User: The target is the twitching motility protein PilT from Bacillota, the motor that retracts type IV pili in bacteria. The chosen site is a chemical mix: greasy side chains lie beside polar and charged ones, with small residues between them. How does a 76-residue minibinder satisfy all of that at once? Here are the two chains.

Target sequence: MVRVIFGEKGTGNSKRIIQMANDSVDETQGSVVFIDAEGQYLFDLKHAIRFIDAGHYNINSPKMFYGFLAGIAAQDFDLQRIYVDGFRKLVKHPLNELEAMFAQIQDFADKSGIDIFIGVSEDGGEMPSYLKKYV
Starting binder: MSKFRLSTGEVLDLDDLSPEEVKYLRYEVKMMLGMIGGGDPEAREEVQEKFRRVGKLTVEELKEMLERVLEMMEAQ

Co-folded model of the target and the binder:
Amino acid sequence: MVRVIFGEKGTGNSKRIIQMANDSVDETQGSVVFIDAEGQYLFDLKHAIRFIDAGHYNINSPKMFYGFLAGIAAQDFDLQRIYVDGFRKLVKHPLNELEAMFAQIQDFADKSGIDIFIGVSEDGGEMPSYLKKYV
Amino acid sequence: MSKFRLSTGEVLDLDDLSPEEVKYLRYEVKMMLGMIGGGDPEAREEVQEKFRRVGKLTVEELKEMLERVLEMMEAQ
């Protein structure tokens, strides 16, 4: 399952996603991964969560982002949840061009039995209608 | 000494890796291979086979693979 946490920049979206990840440690029997491109919240995560600094890589396309998620899942049979913060710093394409990417990620998540939560922060931007089904 | 920073922020000494640090390095190399090769769902079995192969590399072979993968990431 894929879910999008949509909000404006500076409205606490990152804090909300970190809280969701921390709360999930008690709810999940499998692994939890937190992917961060913001660089601000490393020390707010529970130690049970595997942290990945996506800013460490030059991810700059929907294809690379999908491959990144798939690579994480392929390595961890017990992976249950992925939380992504700072997605818009990795994939800067207009949101209306990303429908196929989100559909690909949802198909992957469903087939893999993984829940993926993606924080999308967009200033002044309207949410494309296709994204409403992930919110 | 040769240092490598993992995506977790941890810095590895490639000349003095513990067994646990070797596991973290394999994880990192596989993630980068996924980014380079594209995570095409139709090619999932081929990707998983490549990842099994990385899991069987000696530590020296893994270090050589790391250098190749880093070069491929920079060539993007």

Model: One caution first: everything said here about binding, shapes and contacts included, comes from a structure prediction model and not from a laboratory test. Whether any of these designs really binds is unknown.

In the starting model, the binder's first long helix does most of the work. Its M31 and M35 sit against the target's Y57 and F68, Y27 lies over the target's R50 and Q75, and E28 hydrogen-bonds to the target's Y57. Beside the helix, the binder's S7 pairs backbone to backbone with the target's D53. From the second helix, F51 covers the target's G71, A74 and Q75. This is the first baseline.

User: Step 1 is G to Y at position 39, in the loop after that helix. Does a large side chain help there?

Model: It is computed to be unfavorable, so the baseline stays. G39 only grazes the target's Y66, G67 and Q104. With Y39 the model finds no placement it trusts, so there are no new contacts to read. Perhaps the loop runs too near the target for a bulky ring.

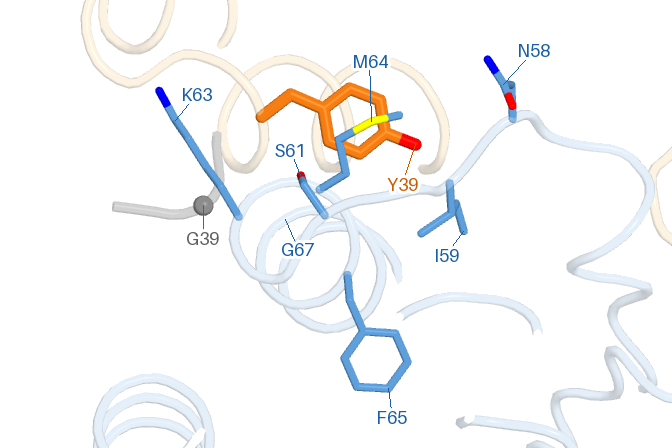
Close-up of G to Y at position 39, laid onto the earlier design's pose, near the target's K63, F65 and G67; the old side chain is gray, the new one orange and the target blue. Each close-up shows one of several predicted models, with close polar atoms joined by dashes; some don't hold up in repeat predictions, and the text doesn't count them.

User: Step 2 makes three edits: S to T at position 7, R to Y at position 26 and G to Q at position 38. What happens?

Model: Predicted binding is reduced, and none of the three is kept. S7 had bonded to the target's D53 and Y57, while R26 and G38 touched the target only lightly. The new complex has no reliable pose. The most at stake is at S7, but the edits came together, so none can be blamed.

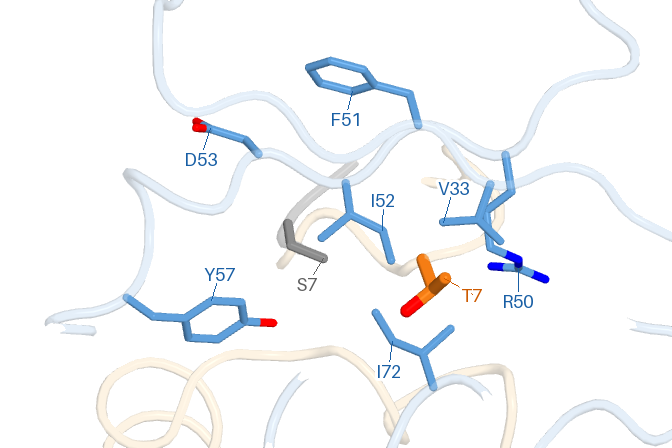
Close-up of S to T at position 7, laid onto the earlier design's pose, with the target's D53 and Y57 among the residues drawn.

User: Step 3 is M to H at position 31, in the middle of the helix. Can histidine replace methionine?

Model: The edit is expected to hurt, and the baseline keeps M31. That methionine sits among the target's I52, Y57, F68 and I72, a largely greasy setting. H31 gives no dependable pose. A likely reason is that histidine is more polar than this pocket favors.

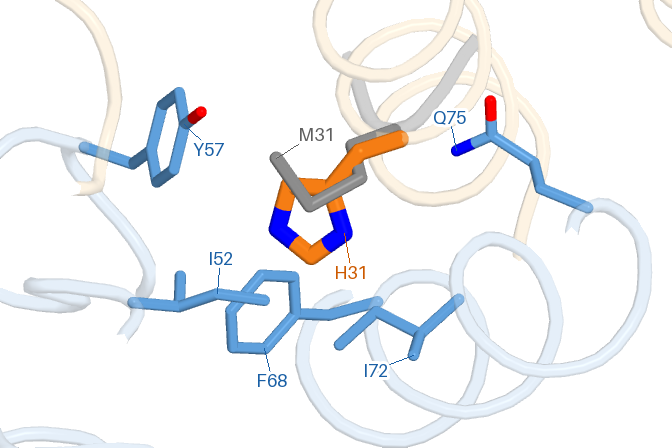
Close-up of M to H at position 31, laid onto the earlier design's pose, beside the target's I52, Y57, F68 and I72.

User: Step 4 is M to V at position 35, one helical turn further on. What does a shorter side chain do?

Model: Computed binding goes up, and V35 joins the baseline. M35 touched the target's Y57, I59 and F68; V35 keeps all three and adds M64. M31 loses its contact with the target's I52, so the gain has a cost. Valine probably suits this spot because it is compact and still greasy.

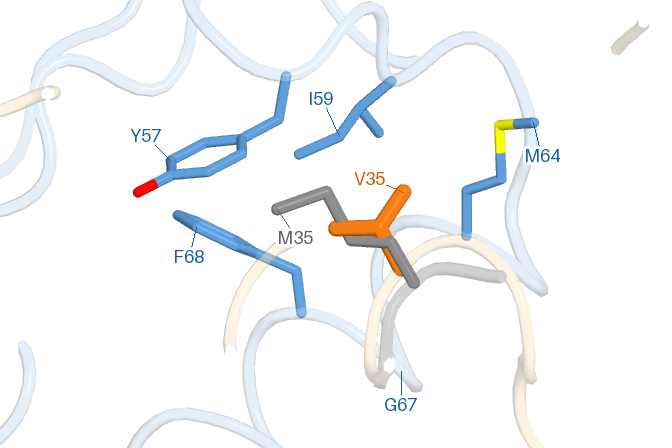
Close-up of M to V at position 35, with the target's Y57, I59, M64 and F68.

User: Step 5 combines T to N at position 8, E to I at position 28 and M to F at position 31. Does more greasy surface pay off?

Model: No, computed binding goes down by a large margin, and all three edits are dropped. E28 had hydrogen-bonded to the target's H56 and Y57, which isoleucine's side chain cannot do. M31 was packed against Y57, F68 and I72, and T8 merely brushed F51. The new pose is unreliable, so the damage can't be assigned to one edit.

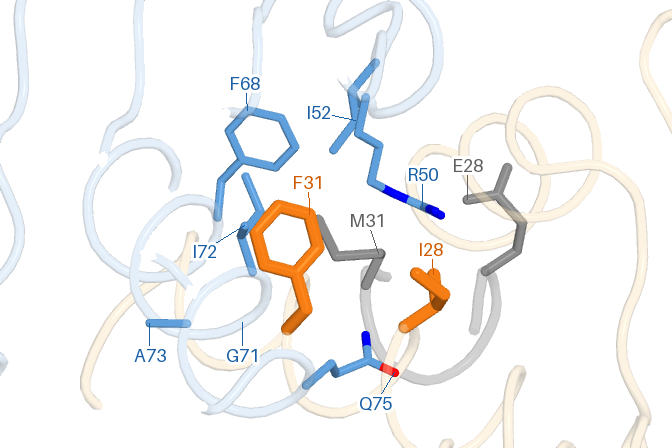
Close-up of M to F at position 31 and E to I at position 28, laid onto the earlier design's pose, with the target's I52, F68, I72 and Q75 among the residues drawn.

User: Step 6 is Y to R at position 27, Q to E at position 48 and M to L at position 73. How does that set fare?

Model: It is computed to be strongly unfavorable, and the baseline is unchanged. Y27 had covered the target's R50 and Q75, M73 had rested on Y57, and Q48 had hardly met A74. The model gives no trustworthy arrangement for the new set. An arginine facing the target's R50 is one suspect, but this step doesn't isolate it.

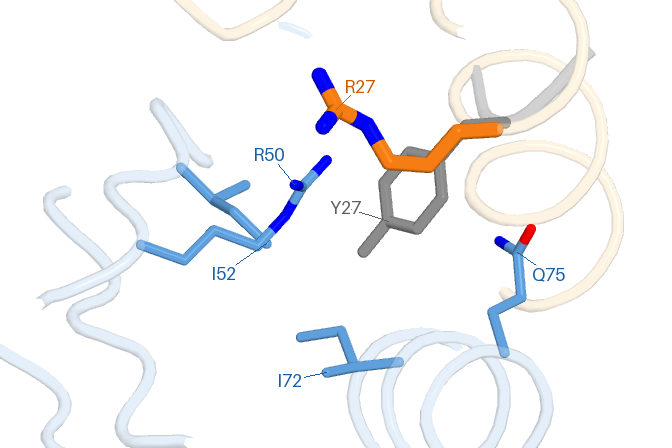
Close-up of Y to R at position 27, laid onto the earlier design's pose, near the target's R50, I52, I72 and Q75.

User: Step 7 tests Y to R at position 27 alone. Is it harmful by itself?

Model: On this baseline, yes: predicted binding is reduced, and Y27 stays. R27 still touches the target's R50 and Q75, and its backbone still bonds to Q75. But it puts one positive charge near another at R50, which probably costs something. Contacts elsewhere also go: S7 with H56, M31 with F68, and F51 with Q75.

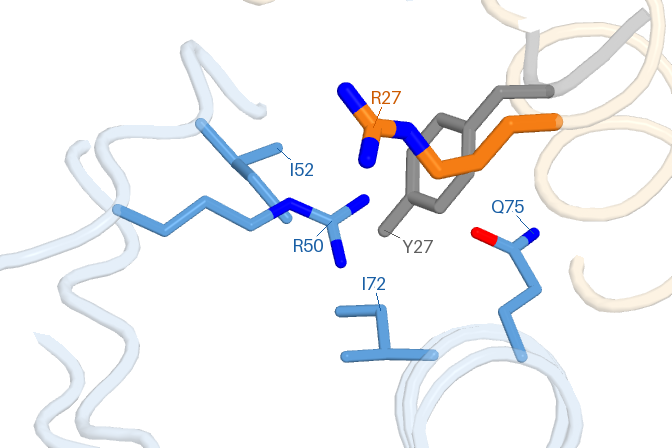
Close-up of Y to R at position 27, with the target's R50, I52, I72 and Q75.

User: Step 8 takes Q to E at position 48 alone. Does the added negative charge matter?

Model: Predicted binding is about unchanged, and the edit is not carried forward. Q48 barely met the target's A74, whereas E48 rests on A74 and F77. Neither neighbor is charged, which may be why the extra contact brings no visible benefit.

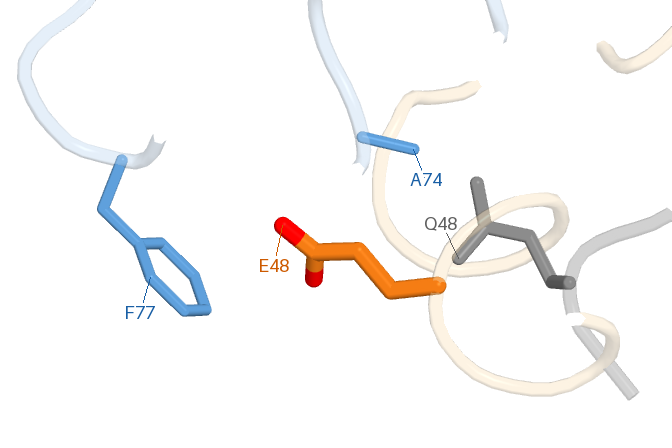
Close-up of Q to E at position 48, with the old binder laid onto the new pose, near the target's A74 and F77.

User: Step 9 is K to S at position 30. What does losing a long, charged side chain do?

Model: The edit is expected to help, and S30 enters the baseline. K30 lay on the target's Q75; S30 touches both G71 and Q75 and hydrogen-bonds to Q75. A small polar side chain plausibly fits this tight, uncharged spot better. The rest of the interface shifts too. M31 regains I52, and G39 pairs with K63 through backbone, while S7 loses its backbone pairing with D53 and V35 its contact with Y57.

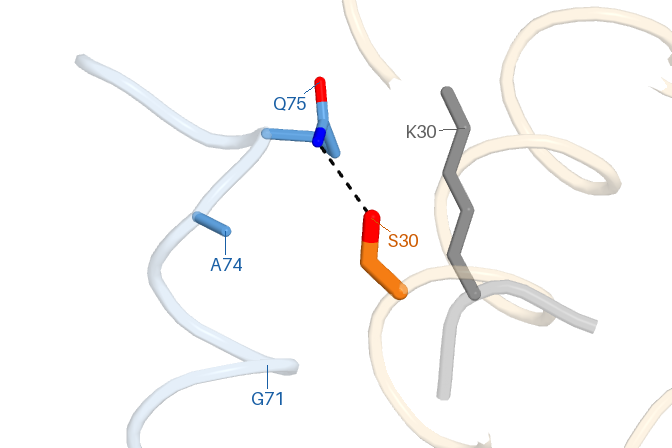
Close-up of K to S at position 30, with the target's G71, A74 and Q75.

User: Step 10 changes T to N at position 8, G to Y at position 38 and M to L at position 73. What does this set do?

Model: Computed binding goes up by a large margin, and all three edits are carried forward. N8 now packs against the target's F51. L73 gives up M73's contact with Y57, but its backbone bonds to N58. Y38 finds no lasting partner on the target. S7 recovers its backbone pairing with D53, while G39 loses its pairing with K63. These modest exchanges don't explain so large a gain, and no single edit can claim it.

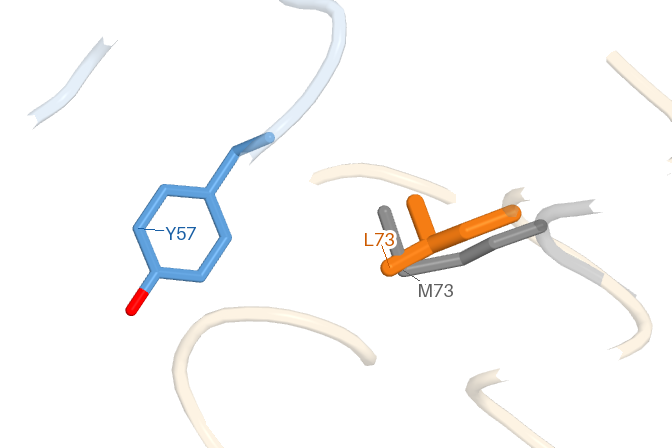
Close-up of M to L at position 73, near the target's Y57.

User: Step 11 returns to Y to R at position 27, now on the new baseline. Is the answer the same?

Model: Not this time: predicted binding is roughly unchanged, and Y27 stays for now. R27 is still near the target's R50, but it also forms a salt bridge with D76 and its side chain bonds to the backbone of Q75. The attraction to D76 probably offsets the repulsion from R50. The baseline differs at several positions from the one in step 7, so what makes arginine tolerable here isn't settled.

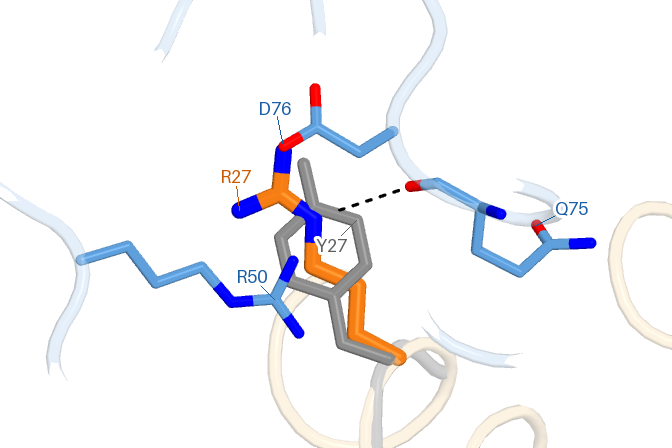
Close-up of Y to R at position 27, with the target's R50, Q75 and D76.

User: Step 12 is Y to W at position 27, V to H at position 35 and Q to F at position 76. Do larger rings help?

Model: The set is computed to be far worse than the baseline, which stands. Y27 was in contact with the target's R50, Q75 and D76, V35 with I59, M64 and F68, and Q76 only lightly with M64. No believable pose replaces these. Polar histidine in V35's greasy surroundings is a plausible problem, though the three edits can't be separated.

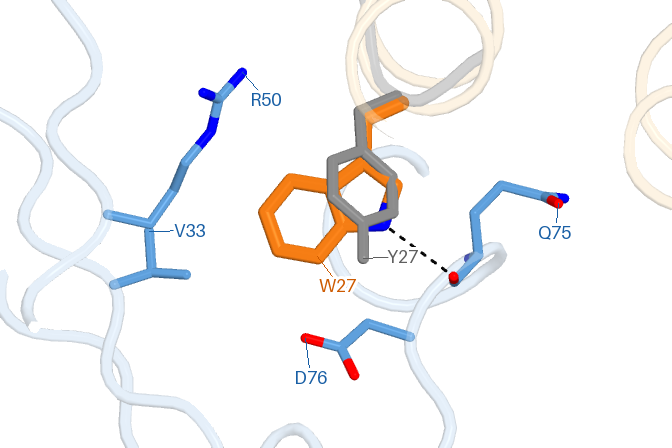
Close-up of Y to W at position 27, near the target's V33, R50, Q75 and D76.

User: Step 13 is Y to D at position 27, Y to G at position 38 and R to E at position 68. Shouldn't an acid suit the target's R50?

Model: It does find R50, yet predicted binding is reduced and the baseline stays. D27 forms a salt bridge with R50 but loses Y27's contacts with Q75 and D76. Perhaps the short side chain covers too little. Positions 38 and 68 have no steady target contact before or after, and P41 lets go of Y66 and Q104. The cause remains shared among the edits.

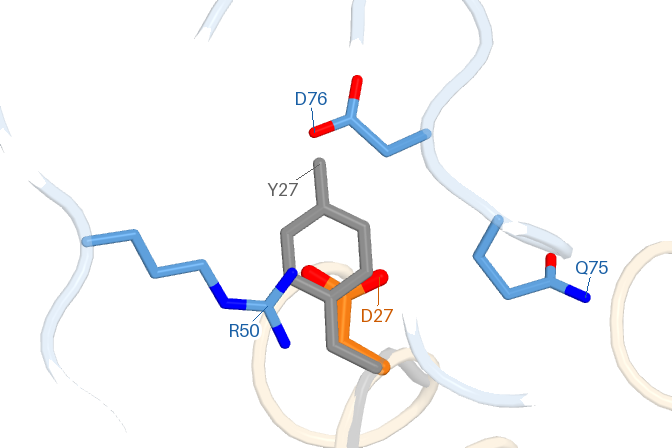
Close-up of Y to D at position 27, with the target's R50, Q75 and D76.

User: Step 14 joins F to Y at position 4, Y to R at position 27, M to I at position 31 and Y to G at position 38. Where does that lead?

Model: Predicted binding is improved, and all four edits enter the baseline, which returns position 38 to its original glycine. Y4 gains a hydrogen bond to the target's H56, consistent with its added hydroxyl. R27 again bridges to D76 while sitting near R50. I31 keeps Y57, F68 and I72 but gives up I52. Step 11 finds R27 about neutral alone, so the gain probably lies in the other edits or the combination.

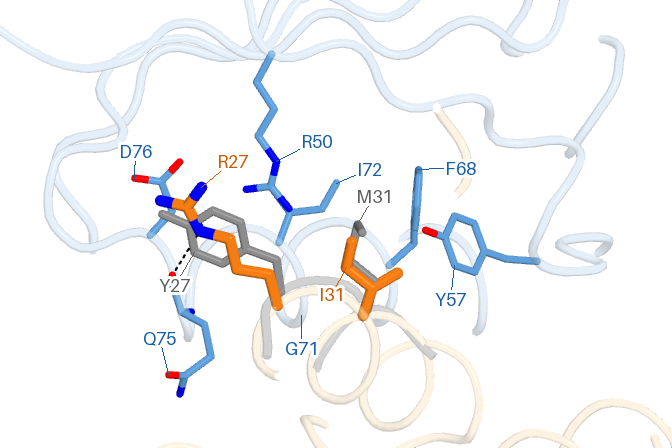
Close-up of M to I at position 31 and Y to R at position 27, with the target's Y57, F68, I72, R50 and D76 among the residues drawn.

User: Step 15 is S to R at position 7. Is there room for a long, charged side chain?

Model: The edit is expected to hurt, and S7 stays. The serine's side chain bonds to the backbone of the target's D53 and touches D53, H56 and Y57. R7 keeps only H56 and Y57. The hydrogen bonds from Y4 and E28 to H56 vanish as well, perhaps because the larger residue disturbs its surroundings.

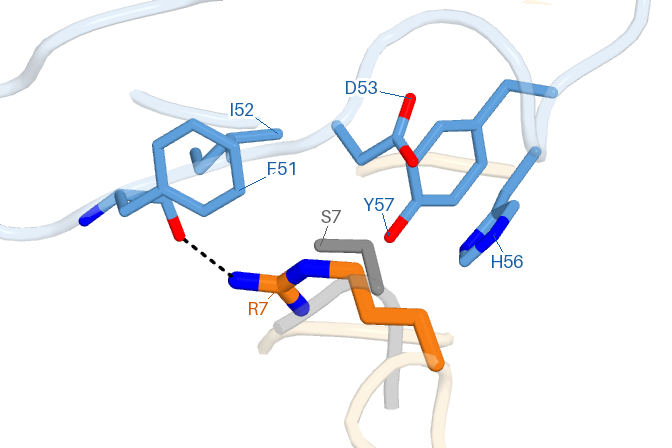
Close-up of S to R at position 7, with the target's D53, H56 and Y57 among the residues drawn.

User: Step 16 is I to G at position 31. How much does that side chain matter?

Model: Enough that computed binding goes down without it; I31 stays in the baseline. Isoleucine packs against the target's Y57, F68 and I72, and glycine only skims them. S7 regains its backbone pairing with D53, but that doesn't make up the difference. The simplest reading is lost greasy contact.

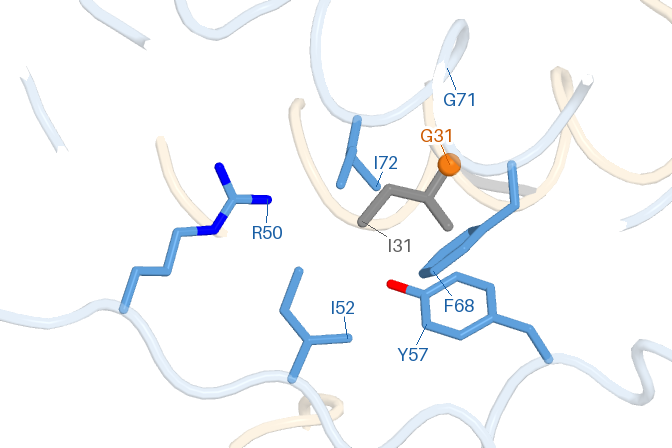
Close-up of I to G at position 31, with the target's Y57, F68, G71 and I72 among the residues drawn.

User: Step 17 is S to A at position 7. Does the hydroxyl matter?

Model: Apparently little: predicted binding holds about level, and S7 is retained. A7 loses the side-chain bond to the target's D53 but pairs with D53 through backbone instead, still touching H56 and Y57. One bond may stand in for the other.

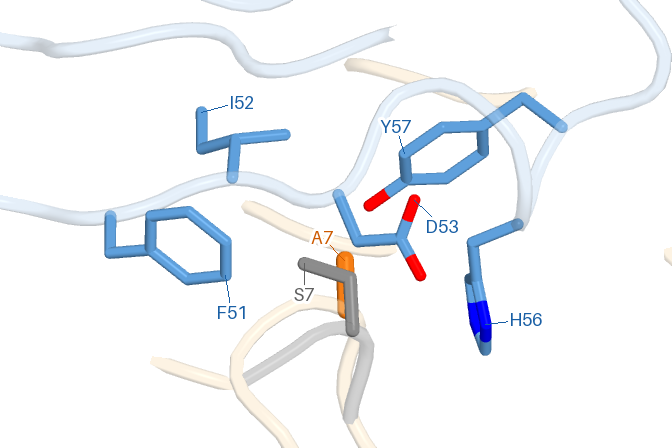
Close-up of S to A at position 7, with the target's D53, H56 and Y57 among the residues drawn.

User: Step 18 repeats S to A at position 7 and adds R to L at position 27 and F to L at position 51. Does the design tolerate all three?

Model: It does not; the set is computed to be far worse, and the baseline stands. L27 keeps R50 and gains I72, but loses the salt bridge to D76 and the bond to Q75. L51 holds A74 but drops F51's contacts with A70 and G71. Since A7 alone is about neutral, suspicion falls on the two leucines, singly or together.

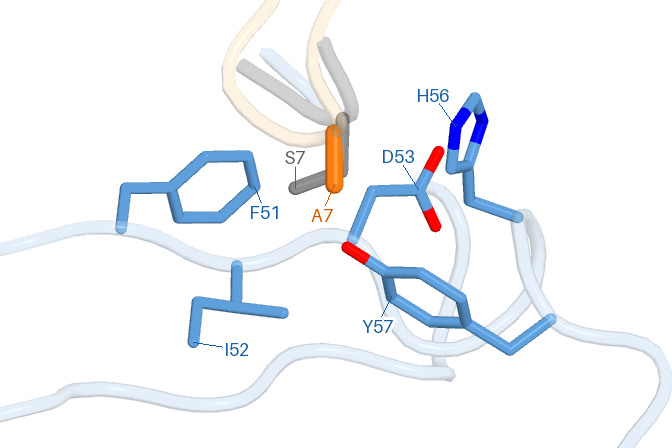
Close-up of S to A at position 7, with the target's F51, D53, H56 and Y57 among the residues drawn.

User: So which design is the best, and what does it carry?

Model: The baseline from step 14 is the overall best, and it is predicted to be far better than the start. It carries Y4, N8, R27, S30, I31, V35 and L73.

Final binder: MSKYRLSNGEVLDLDDLSPEEVKYLRREVSIMLGVIGGGDPEAREEVQEKFRRVGKLTVEELKEMLERVLEMLEAQ

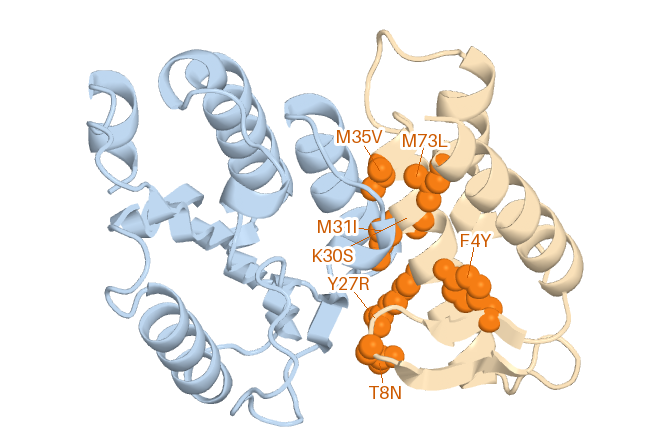
The whole final complex, with the target pale blue, the binder pale orange and the side chains that differ from the start shown as orange spheres.

User: What does this target want from a binder?

Model: The predictions favor a greasy core on the first helix. Position 31 needs a side chain that fills the space by Y57, F68 and I72: methionine and isoleucine both serve, while glycine and histidine are each unfavorable. Position 35 favors compact valine against I59, M64 and F68.

Around that core, the predictions favor polar groups matched to their neighbors. Serine beats lysine at position 30, beside G71 and Q75. Position 7 should stay small, since serine and alanine score alike and arginine hurts. E28 bonds to H56 and Y57, and Y4 may add to that, though neither role is isolated. At position 27, arginine depends on its setting: it hurts on an early baseline and is neutral on a later one, where it reaches D76.

F51 appears worth keeping over A70, G71 and A74, though its loss is tested only in company. Avoid bulk at position 39, and don't expect a new contact alone to help: E48 gains one for no predicted benefit, and D27 makes a salt bridge in a set that still loses.